The site posed a mixed chemical problem. Much of it was a water-shy surface of β-strands, with aromatic rings standing among smaller aliphatic side chains, and a binder could cover that only with oily side chains of its own. Scattered through the same surface were positively charged side chains, which call for negative partners, and stretches of exposed backbone, which call for hydrogen bonds. A good binder had to meet all three demands at once without crowding itself off the surface.

The target was a gp53-like domain-containing protein from Enterobacteriaceae, and the chain used may be only one domain of it. The binder was a minibinder of 75 residues built from three helices. Every structure and every outcome described here came from computation, and nothing has been checked at the bench.

Target sequence: MAETFFWYGQHDQKWQANPANLGLKEIALAGVMSAVLSDGGRLTLPVIINGTRRELLIQWGQMPCSNLATTTTAFPVPFPSACLKVVGWGYQVAGSIQAYAVLNGFNRNSFTWNAFYAAAGSAPSLATTAAVNIHYIAIGY

Starting binder sequence: HHDDDEDDEEDMEKIARLLEEMGENMTDDEFIDVLIRVAKRALGKLEAEGRGVVTLRELARIINEVLDEYEAEHQ

A model of the two together, with the target as the first chain:
């Protein structure tokens, strides 16, 4: 359950696959809001953008980077109309090396990015052989 | 009213920056917890006001409010 999830990590990630049990109203699930609350999840909200009712879709996830020149990452689901923004950052679990992503572009299905790393006091380099975990959030409709 | 269009792009950018800051500074569990609170607050606002949509400005405000509360609870 999402509410049991938020305070002390007393959650079981299996519960995140059932958004109807998250304390959201039945009406919200029937056409107002929806969510998949997991790593690689999404949330929809009814918004007005440029005077038009849209279903805003926020998607997030993480991907290890194993190809260091350019990586393509698919969104958990395609945006119905357009992806508007992607933000991302790099994460390396086992090091003192700061890792980051530079976004190249995106469309409704995916985004492309390069991974970089820098040791303290050094210029950035493309990550050529080490896996770098990238976390991202994408927004669109 | 053309100011609304400029405000929407600015508000979208603000939302993206807030979400990026959340992702950089929170564990996955904390990030999801904040999103749940945002969703609940947006739903409560729609119900209280008898509305079917929020604006991007309202969403950005809700995110800020939830983050402020979260920081106060977890200092």
């Amino acid at each position: 359950m999402a509410e049991t999830f938020f305070w002390y990590g007393q959650h079981d990630q299996k519960w995140q696959a059932n958004p109807a049990n998250l304390g959201l109203k039945e009406i919200a699930l029937a056409g107002v809001m929806s969510a998949v609350l997991s790593d690689g999840g999404r949330l929809t909200l009814p918004v007005i953008i440029n005077g038009t009712r849209r279903e805003l879709l926020i998607q997030w996830g993480q991907m290890p980077c194993s190809n260091l020149a350019t990586t393509t990452t698919a969104f958990p689901v395609p945006f119905p109309s357009a992806c508007l923004k992607v933000v991302g950052w790099g994460y390396q679990v086992a090091g003192s090396i700061q890792a980051y992503a530079v976004l190249n572009g995106f469309n409704r299905n995916s985004f492309t990015w390069n991974a970089f790393y820098a040791a303290a006091g050094s210029a950035p380099s493309l990550a050529t052989t080490a896996a770098v975990n990238i976390h991202y959030i994408a927004i669109g409709y | 009213h053309h100011d609304d269009d400029e405000d929407d792009e600015e508000d979208m950018e603000k939302i993206a920056r807030l979400l990026e800051e959340m992702g950089e500074n929170m564990t996955d569990d904390e990030f999801i917890d904040v999103l749940i609170r945002v969703a609940k607050r947006a739903l409560g606002k729609l119900e209280a006001e008898g509305r079917g949509v929020v604006t991007l400005r309202e969403l950005a405000r809700i995110i800020n409010e939830v983050l402020d509360e979260y920081e106060a609870e977890h200092q």

In the starting model, the binder's helix 1 ran over the target's K85, V87, W89, I58, I137 and I139. Its helix 2 covered W60, L37 and M33 of the target. The loop after helix 2 lay along the target's strand residues P46 to I48 and beside R53, and helix 3 rested on the target's L45, V47 and I49. This design was the first current lead.

The first mutant was D8H, near the start of helix 1. The side chain of D8 had made a hydrogen bond to the backbone of the target's N50. Binding to the target was what was examined for D8H, and the predicted result was a large loss relative to the current lead, which was kept. H8 rested against the target's I49 instead, the binder shifted, and the contacts of E9 and M12 with the target's K85 disappeared. The likely reason is the lost hydrogen bond, though the shift may have contributed.

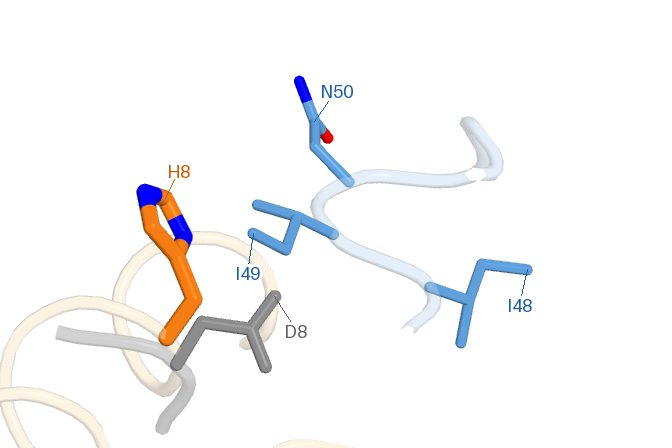
Close-up of D8H, with the old side chain in gray, the new one in orange and the target's I48, I49 and N50 in blue. Throughout, dashed lines are the polar contacts of just the one model drawn; the text goes by what most predictions agree on, which may be fewer bonds.

Next came E13K, further along helix 1. E13 had formed a salt bridge with the target's K85. For E13K the predicted change in affinity was a loss, so the lead did not change. K13 found no lasting partner on the target. M12 moved towards the target's L56 and L84, and both M12 and E9 let go of K85. Reversing the charge probably set two positive side chains against each other where there had been an attractive pair.

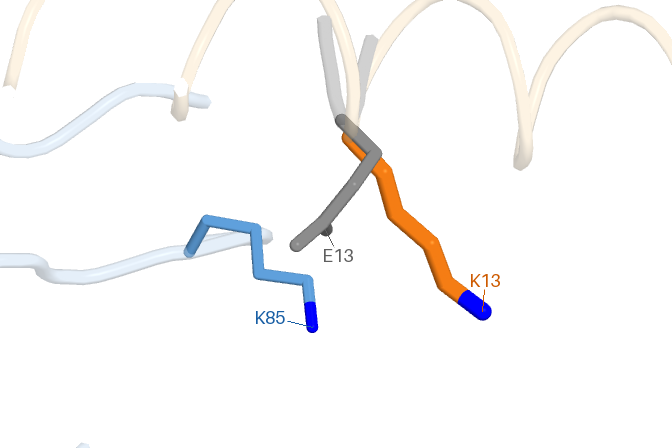
Close-up of E13K beside the target's K85.

The G23I mutation fell near the end of helix 1, where G23 had only grazed the target's W89. Owing to G23I, the modelled complex weakened greatly, and the mutant was dropped. The binder could no longer be placed with any confidence, so no new contacts can be read. A bulky branched side chain, where there had been only a hydrogen, may simply have lacked room.

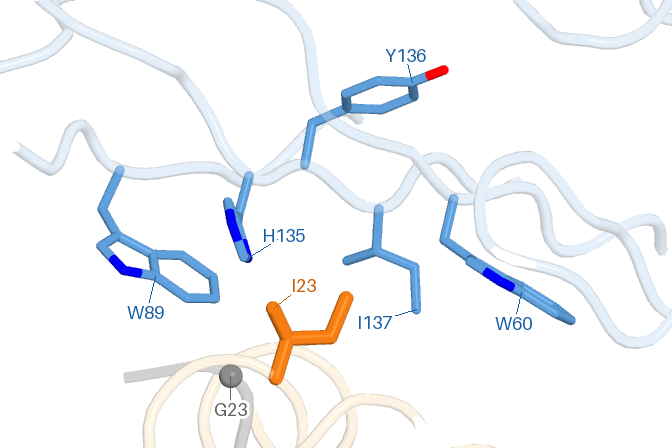
Close-up of G23I near the target's W60, W89, H135, Y136 and I137.

D29S changed a residue early in helix 2. D29 had no lasting contact with the target. Binding was examined for this mutant too, and the predicted result was parity with the current lead, which stayed in place. S29 made no lasting contact either. Removing a charge that was not engaged with the target would be expected to matter little.

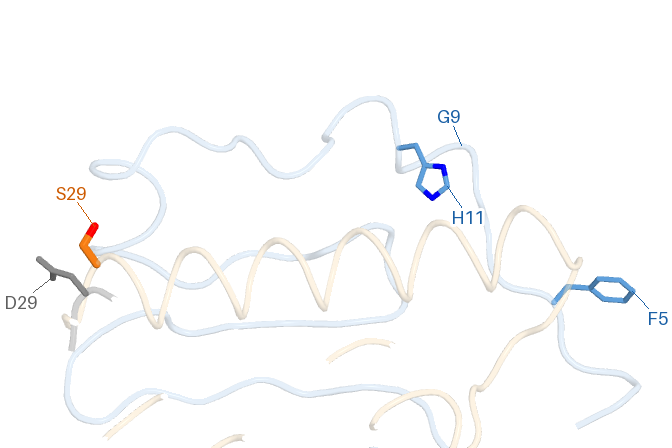
Close-up of D29S, with the target's F5, G9 and H11.

E20A returned to helix 1, where E20 had lain against the target's V87. For E20A the predicted affinity showed a loss, and the lead was unchanged. A20 still touched V87, so the contacts do not explain the result. The shorter, uncharged side chain may have given up something that the contacts do not capture.

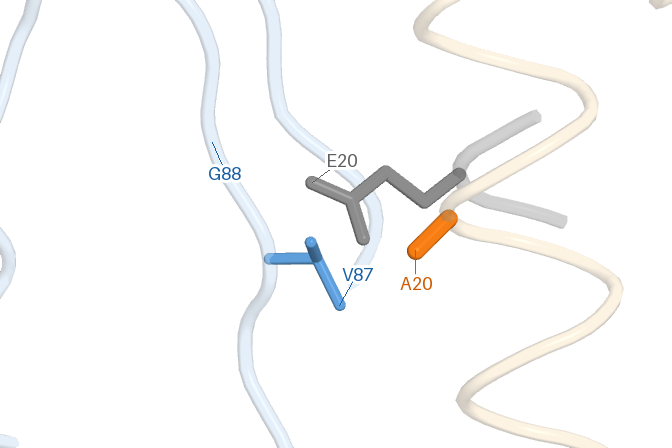
Close-up of E20A at the target's V87 and G88.

L19G altered the middle of helix 1. L19 had sat among the target's I58, I137 and I139, in one of the oiliest parts of the site. Owing to L19G, the complex was predicted to weaken greatly, and the lead stood. No trustworthy placement remained from which to read new contacts. Glycine has no side chain to cover those three residues, which probably left a gap in the oily layer.

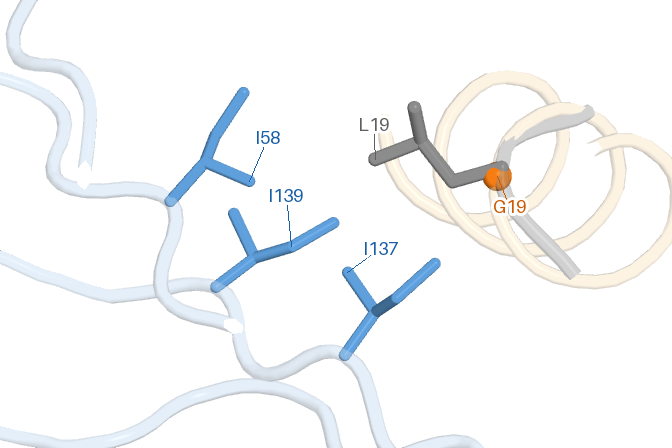
Close-up of L19G, laid onto the earlier design's pose, with the target's I58, I137 and I139.

In L59K the mutation was in helix 3, where L59 had rested on the target's L45. Binding to the target was examined, and the predicted result was a large loss relative to the current lead, which was retained. Again the binder had no dependable position on the target. A charged lysine was probably a poor replacement for an oily side chain facing a leucine.

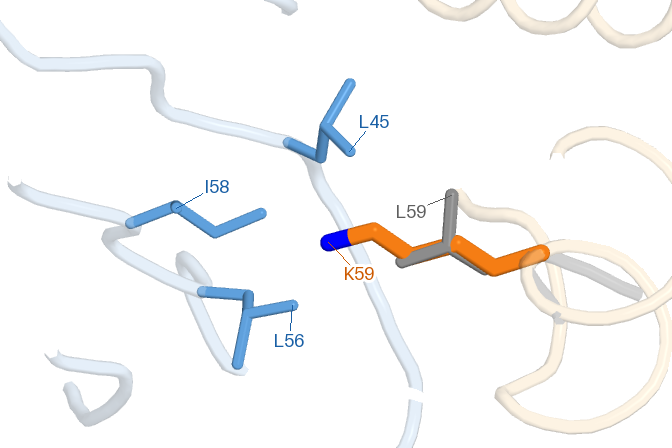
Close-up of L59K, laid onto the earlier design's pose, with the target's L45, L56 and I58.

L19I came back to the same leucine in helix 1, still in touch with the target's I58, I137 and I139, and replaced it with a side chain of equal size and similar oiliness. The predicted affinity change for L19I was a large loss, and the lead was kept. I19 held on to I137 but not to I58 or I139, and E9 and M12 lost their contacts with the target's K85. Oiliness alone was evidently not enough in the model, and the different branching of isoleucine probably fitted this place less well.

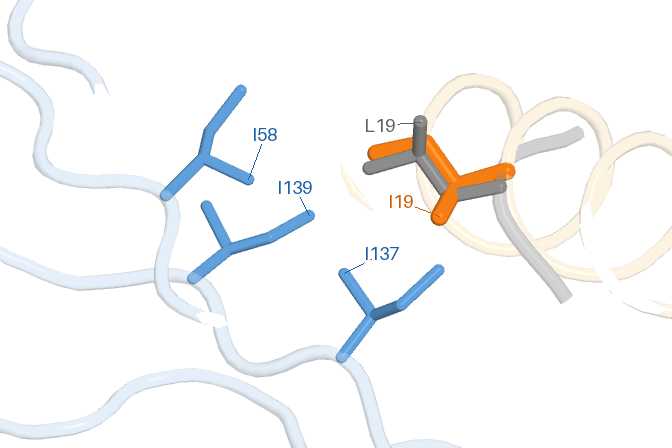
Close-up of L19I among the target's I58, I137 and I139.

D28M was made at the start of helix 2, where D28 had only brushed the target's Q62. Owing to D28M, the modelled complex strengthened, and this mutant became the current lead. M28 lay against the target's W60 and H135. The binder shifted, A39 gained a contact with the target's L43, and E9 and M12 lost theirs with K85. A long oily side chain probably suited the aromatic W60 better than a charged one, although the shift makes it hard to assign the whole gain to that contact.

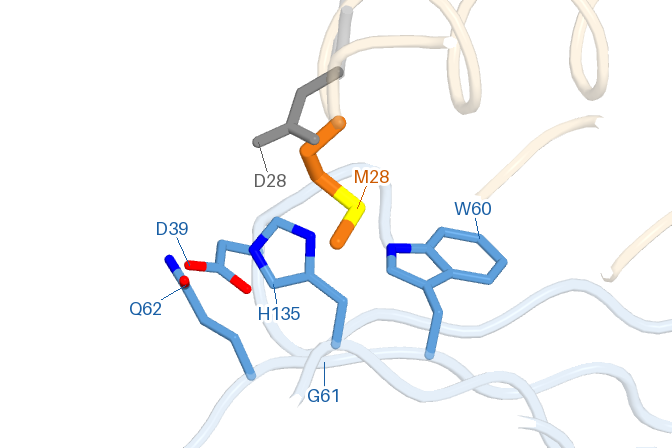
Close-up of D28M with the target's D39, W60, G61, Q62 and H135.

From here on, mutants were built on the design carrying D28M. L35K changed a residue in the middle of helix 2, where L35 had lain against the target's W60. Binding was examined for L35K, and the predicted result was a large loss relative to the current lead, so the mutation was not carried forward. The model gave no reliable placement. Putting a positive charge where an oily side chain had met an aromatic ring probably cost the binder part of its core contact.

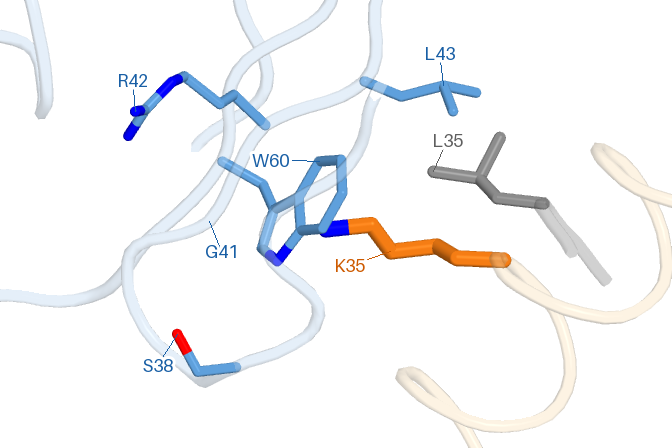
Close-up of L35K, laid onto the earlier design's pose, with the target's S38, G41, R42, L43 and W60.

E20P revisited the glutamate of helix 1 that lay against the target's V87. For E20P, a large loss of affinity was predicted, and the lead remained. No new contacts could be read with confidence. Proline cannot supply the backbone hydrogen that a helix normally uses at such a position, so the helix itself was probably disturbed.

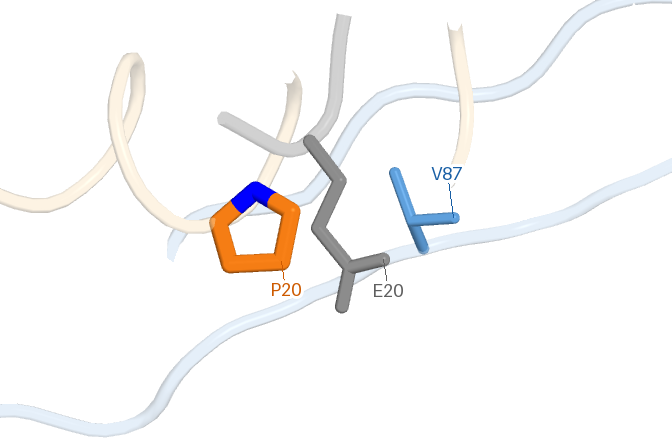
Close-up of E20P, laid onto the earlier design's pose, at the target's V87.

L19R was another mutation of the helix 1 leucine, which in the current lead touched the target's I137. Owing to L19R, the complex was predicted to weaken greatly, and the lead stayed as it was. The binder's position became uncertain. A long, charged side chain was probably unwelcome in so oily a place.

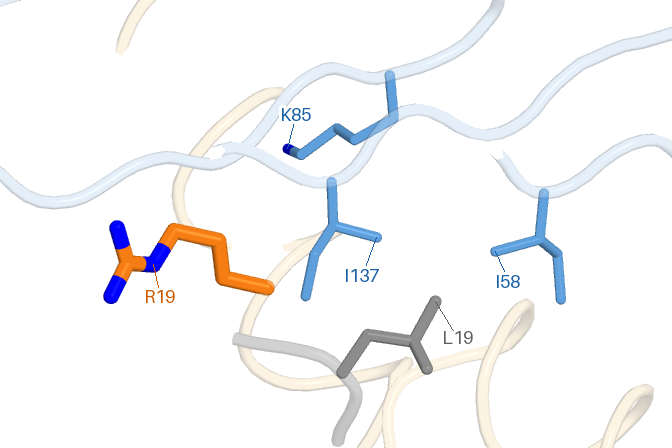
Close-up of L19R, laid onto the earlier design's pose, with the target's I58, K85 and I137.

F31L altered helix 2, where F31 had covered the target's W60 and I137. Binding was what was examined for F31L, and the predicted result was parity with the current lead, which was kept. L31 still touched I137 but no longer W60. The binder shifted, and M12 recovered its contact with the target's K85. Leucine is also oily, which may be why the smaller side chain was tolerated.

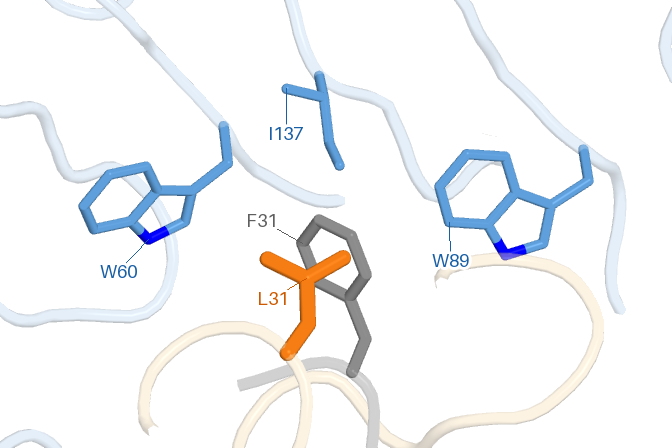
Close-up of F31L with the target's W60, W89 and I137.

L19Q tried a polar side chain at the same helix 1 position, again in place of a leucine touching the target's I137. The predicted affinity fell by a large margin, and the lead did not change. No placement could be trusted. Glutamine is closer to leucine in size than glycine or arginine is, so its polarity is the likelier fault.

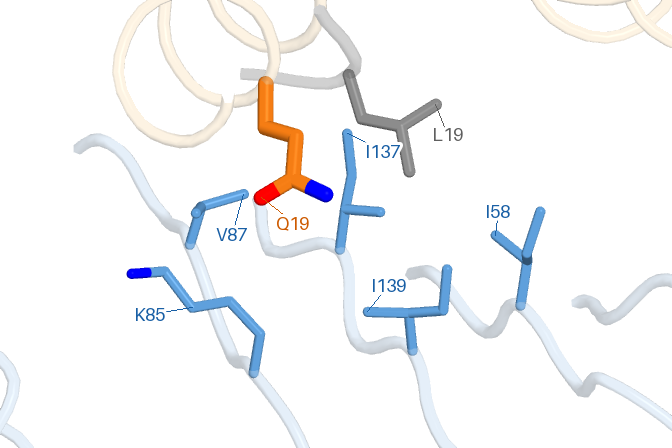
Close-up of L19Q, laid onto the earlier design's pose, with the target's I58, K85, V87, I137 and I139.

V53A was made in the loop between helices 2 and 3. The binder's V53 had rested against the target's P46, V47, I48 and R53. Owing to V53A, the modelled complex strengthened, and this mutant, carrying D28M as well, became the current lead. A53 touched the same four target residues. The binder shifted, and A39 lost its contact with the target's L43. The contacts do not account for the gain; a smaller side chain may have let the loop settle more easily.

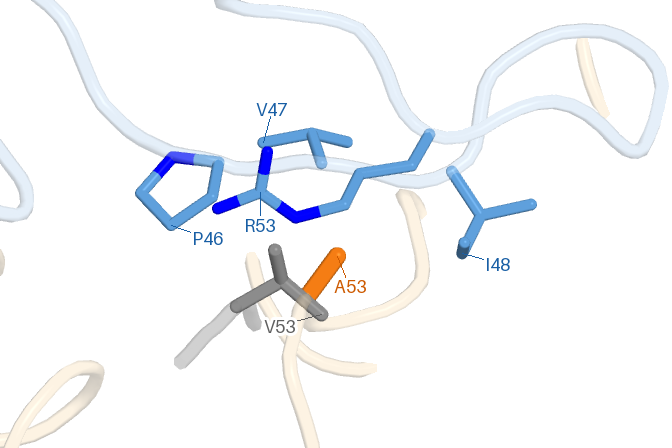
Close-up of V53A with the target's P46, V47, I48 and R53.

A16I, built on that new lead, enlarged a helix 1 residue that had lain against the target's K85. Binding was examined for A16I, and the predicted result was parity with the current lead, so the mutation was not adopted. I16 kept K85 and added the target's I139. The binder shifted, with M28 reaching the target's G61, L35 its L43, and L43 of the binder its A30. In exchange, M12 lost I139, E13 lost its salt bridge with K85, and A39 lost the target's M33. The new oily contacts may have been offset by those losses.

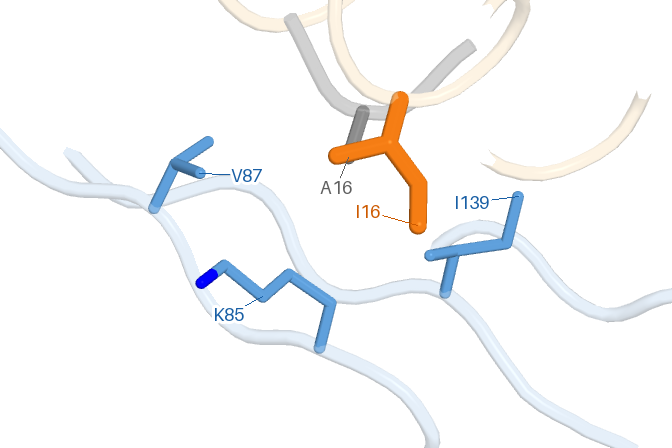
Close-up of A16I with the target's K85, V87 and I139.

G52E changed the loop residue just before A53. The backbone of G52 had made a hydrogen bond to the target's R53. For G52E the predicted affinity was at parity, and the lead was kept. E52 formed a salt bridge with R53, and I32 gained a contact with the target's S38. One polar link to the arginine seems to have replaced another, with little net effect.

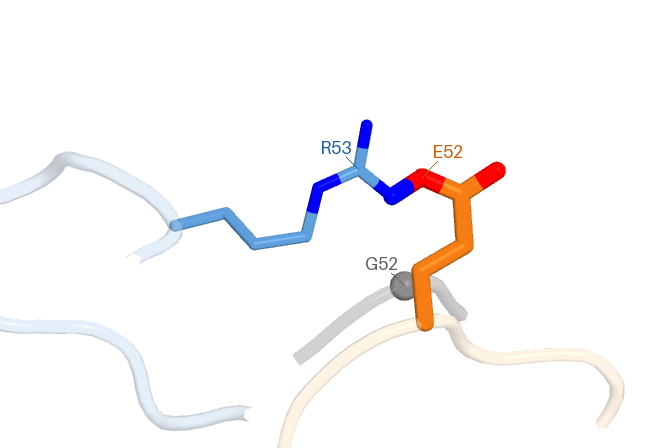
Close-up of G52E beside the target's R53.

G23A put the smallest possible side chain on the helix 1 glycine, which had only skimmed the target's W89 and I137. Owing to G23A, the complex was predicted to weaken, and the lead was retained. A23 rested more firmly on W89, yet that contact brought no benefit. Even one added methyl group may have crowded this spot.

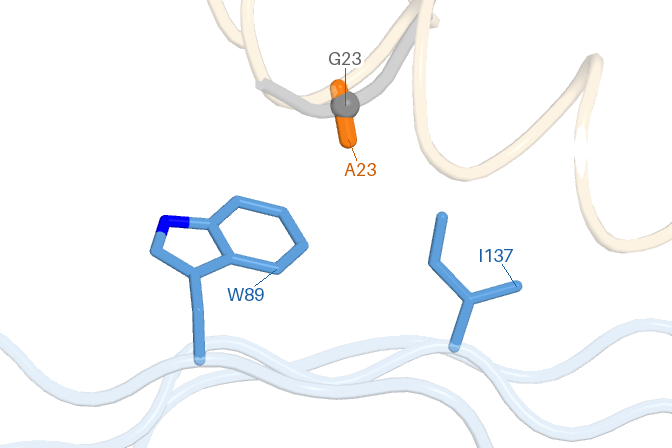
Close-up of G23A with the target's W89 and I137.

The best design overall was therefore the starting binder with D28M and V53A together, and it was predicted to bind far better than the start.

Final binder sequence: HHDDDEDDEEDMEKIARLLEEMGENMTMDEFIDVLIRVAKRALGKLEAEGRGAVTLRELARIINEVLDEYEAEHQ

In its confident model, M28 lay against the target's W60, and A53 kept its place beside P46, V47, I48 and R53. The side chain of D8 still bonded to the backbone of N50, and both E9 and E13 paired with K85. L19 again met I58, I137 and I139.

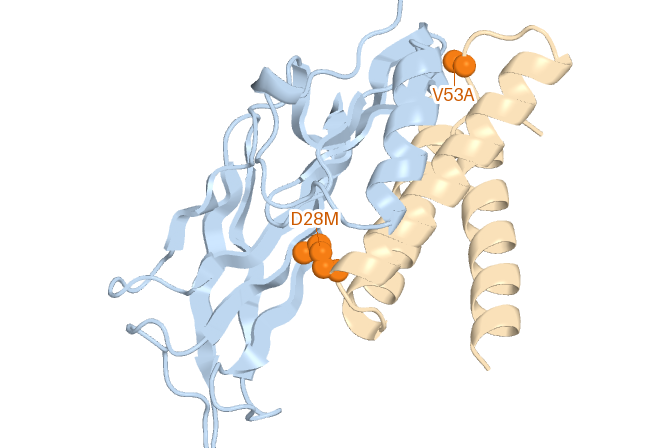
The whole final complex, with the target in pale blue, the binder in pale orange and the side chains that differ from the start as orange spheres.

What the predictions favored was an oily binder face with a few well-placed polar contacts. Position 19 carried the most consistent lesson: it wanted leucine itself, since glycine, isoleucine, arginine and glutamine all brought large predicted losses against the patch of I58, I137 and I139. Positions 35 and 59 also wanted oily side chains, facing the target's W60 and L45, and lysine was a poor choice at either. Position 31 was more forgiving, with phenylalanine and leucine predicted to be equals. At position 28, a long oily methionine beside W60 was favored over aspartate.

The polar contacts mattered too. The predictions favored aspartate at position 8, where its side chain reached the backbone of N50, and a negative charge at position 13 facing K85. The contacts of E9 and M12 with K85 were less decisive, since they vanished in the winning D28M mutant as well as in several losing ones. Glutamate was preferred at position 20, for reasons the contacts did not show, and proline there was best avoided.

Size needed as much care as chemistry. Glycine was favored at position 23, where alanine was predicted to be worse and isoleucine much worse, even beside an inviting tryptophan. In the loop, alanine was favored over valine at position 53, while glycine and glutamate did equally well at position 52. Position 16 gained nothing overall from a larger side chain, and position 29, away from any lasting contact, tolerated serine. A new contact was thus no guarantee of a better design: it had to come without disturbing the contacts already there.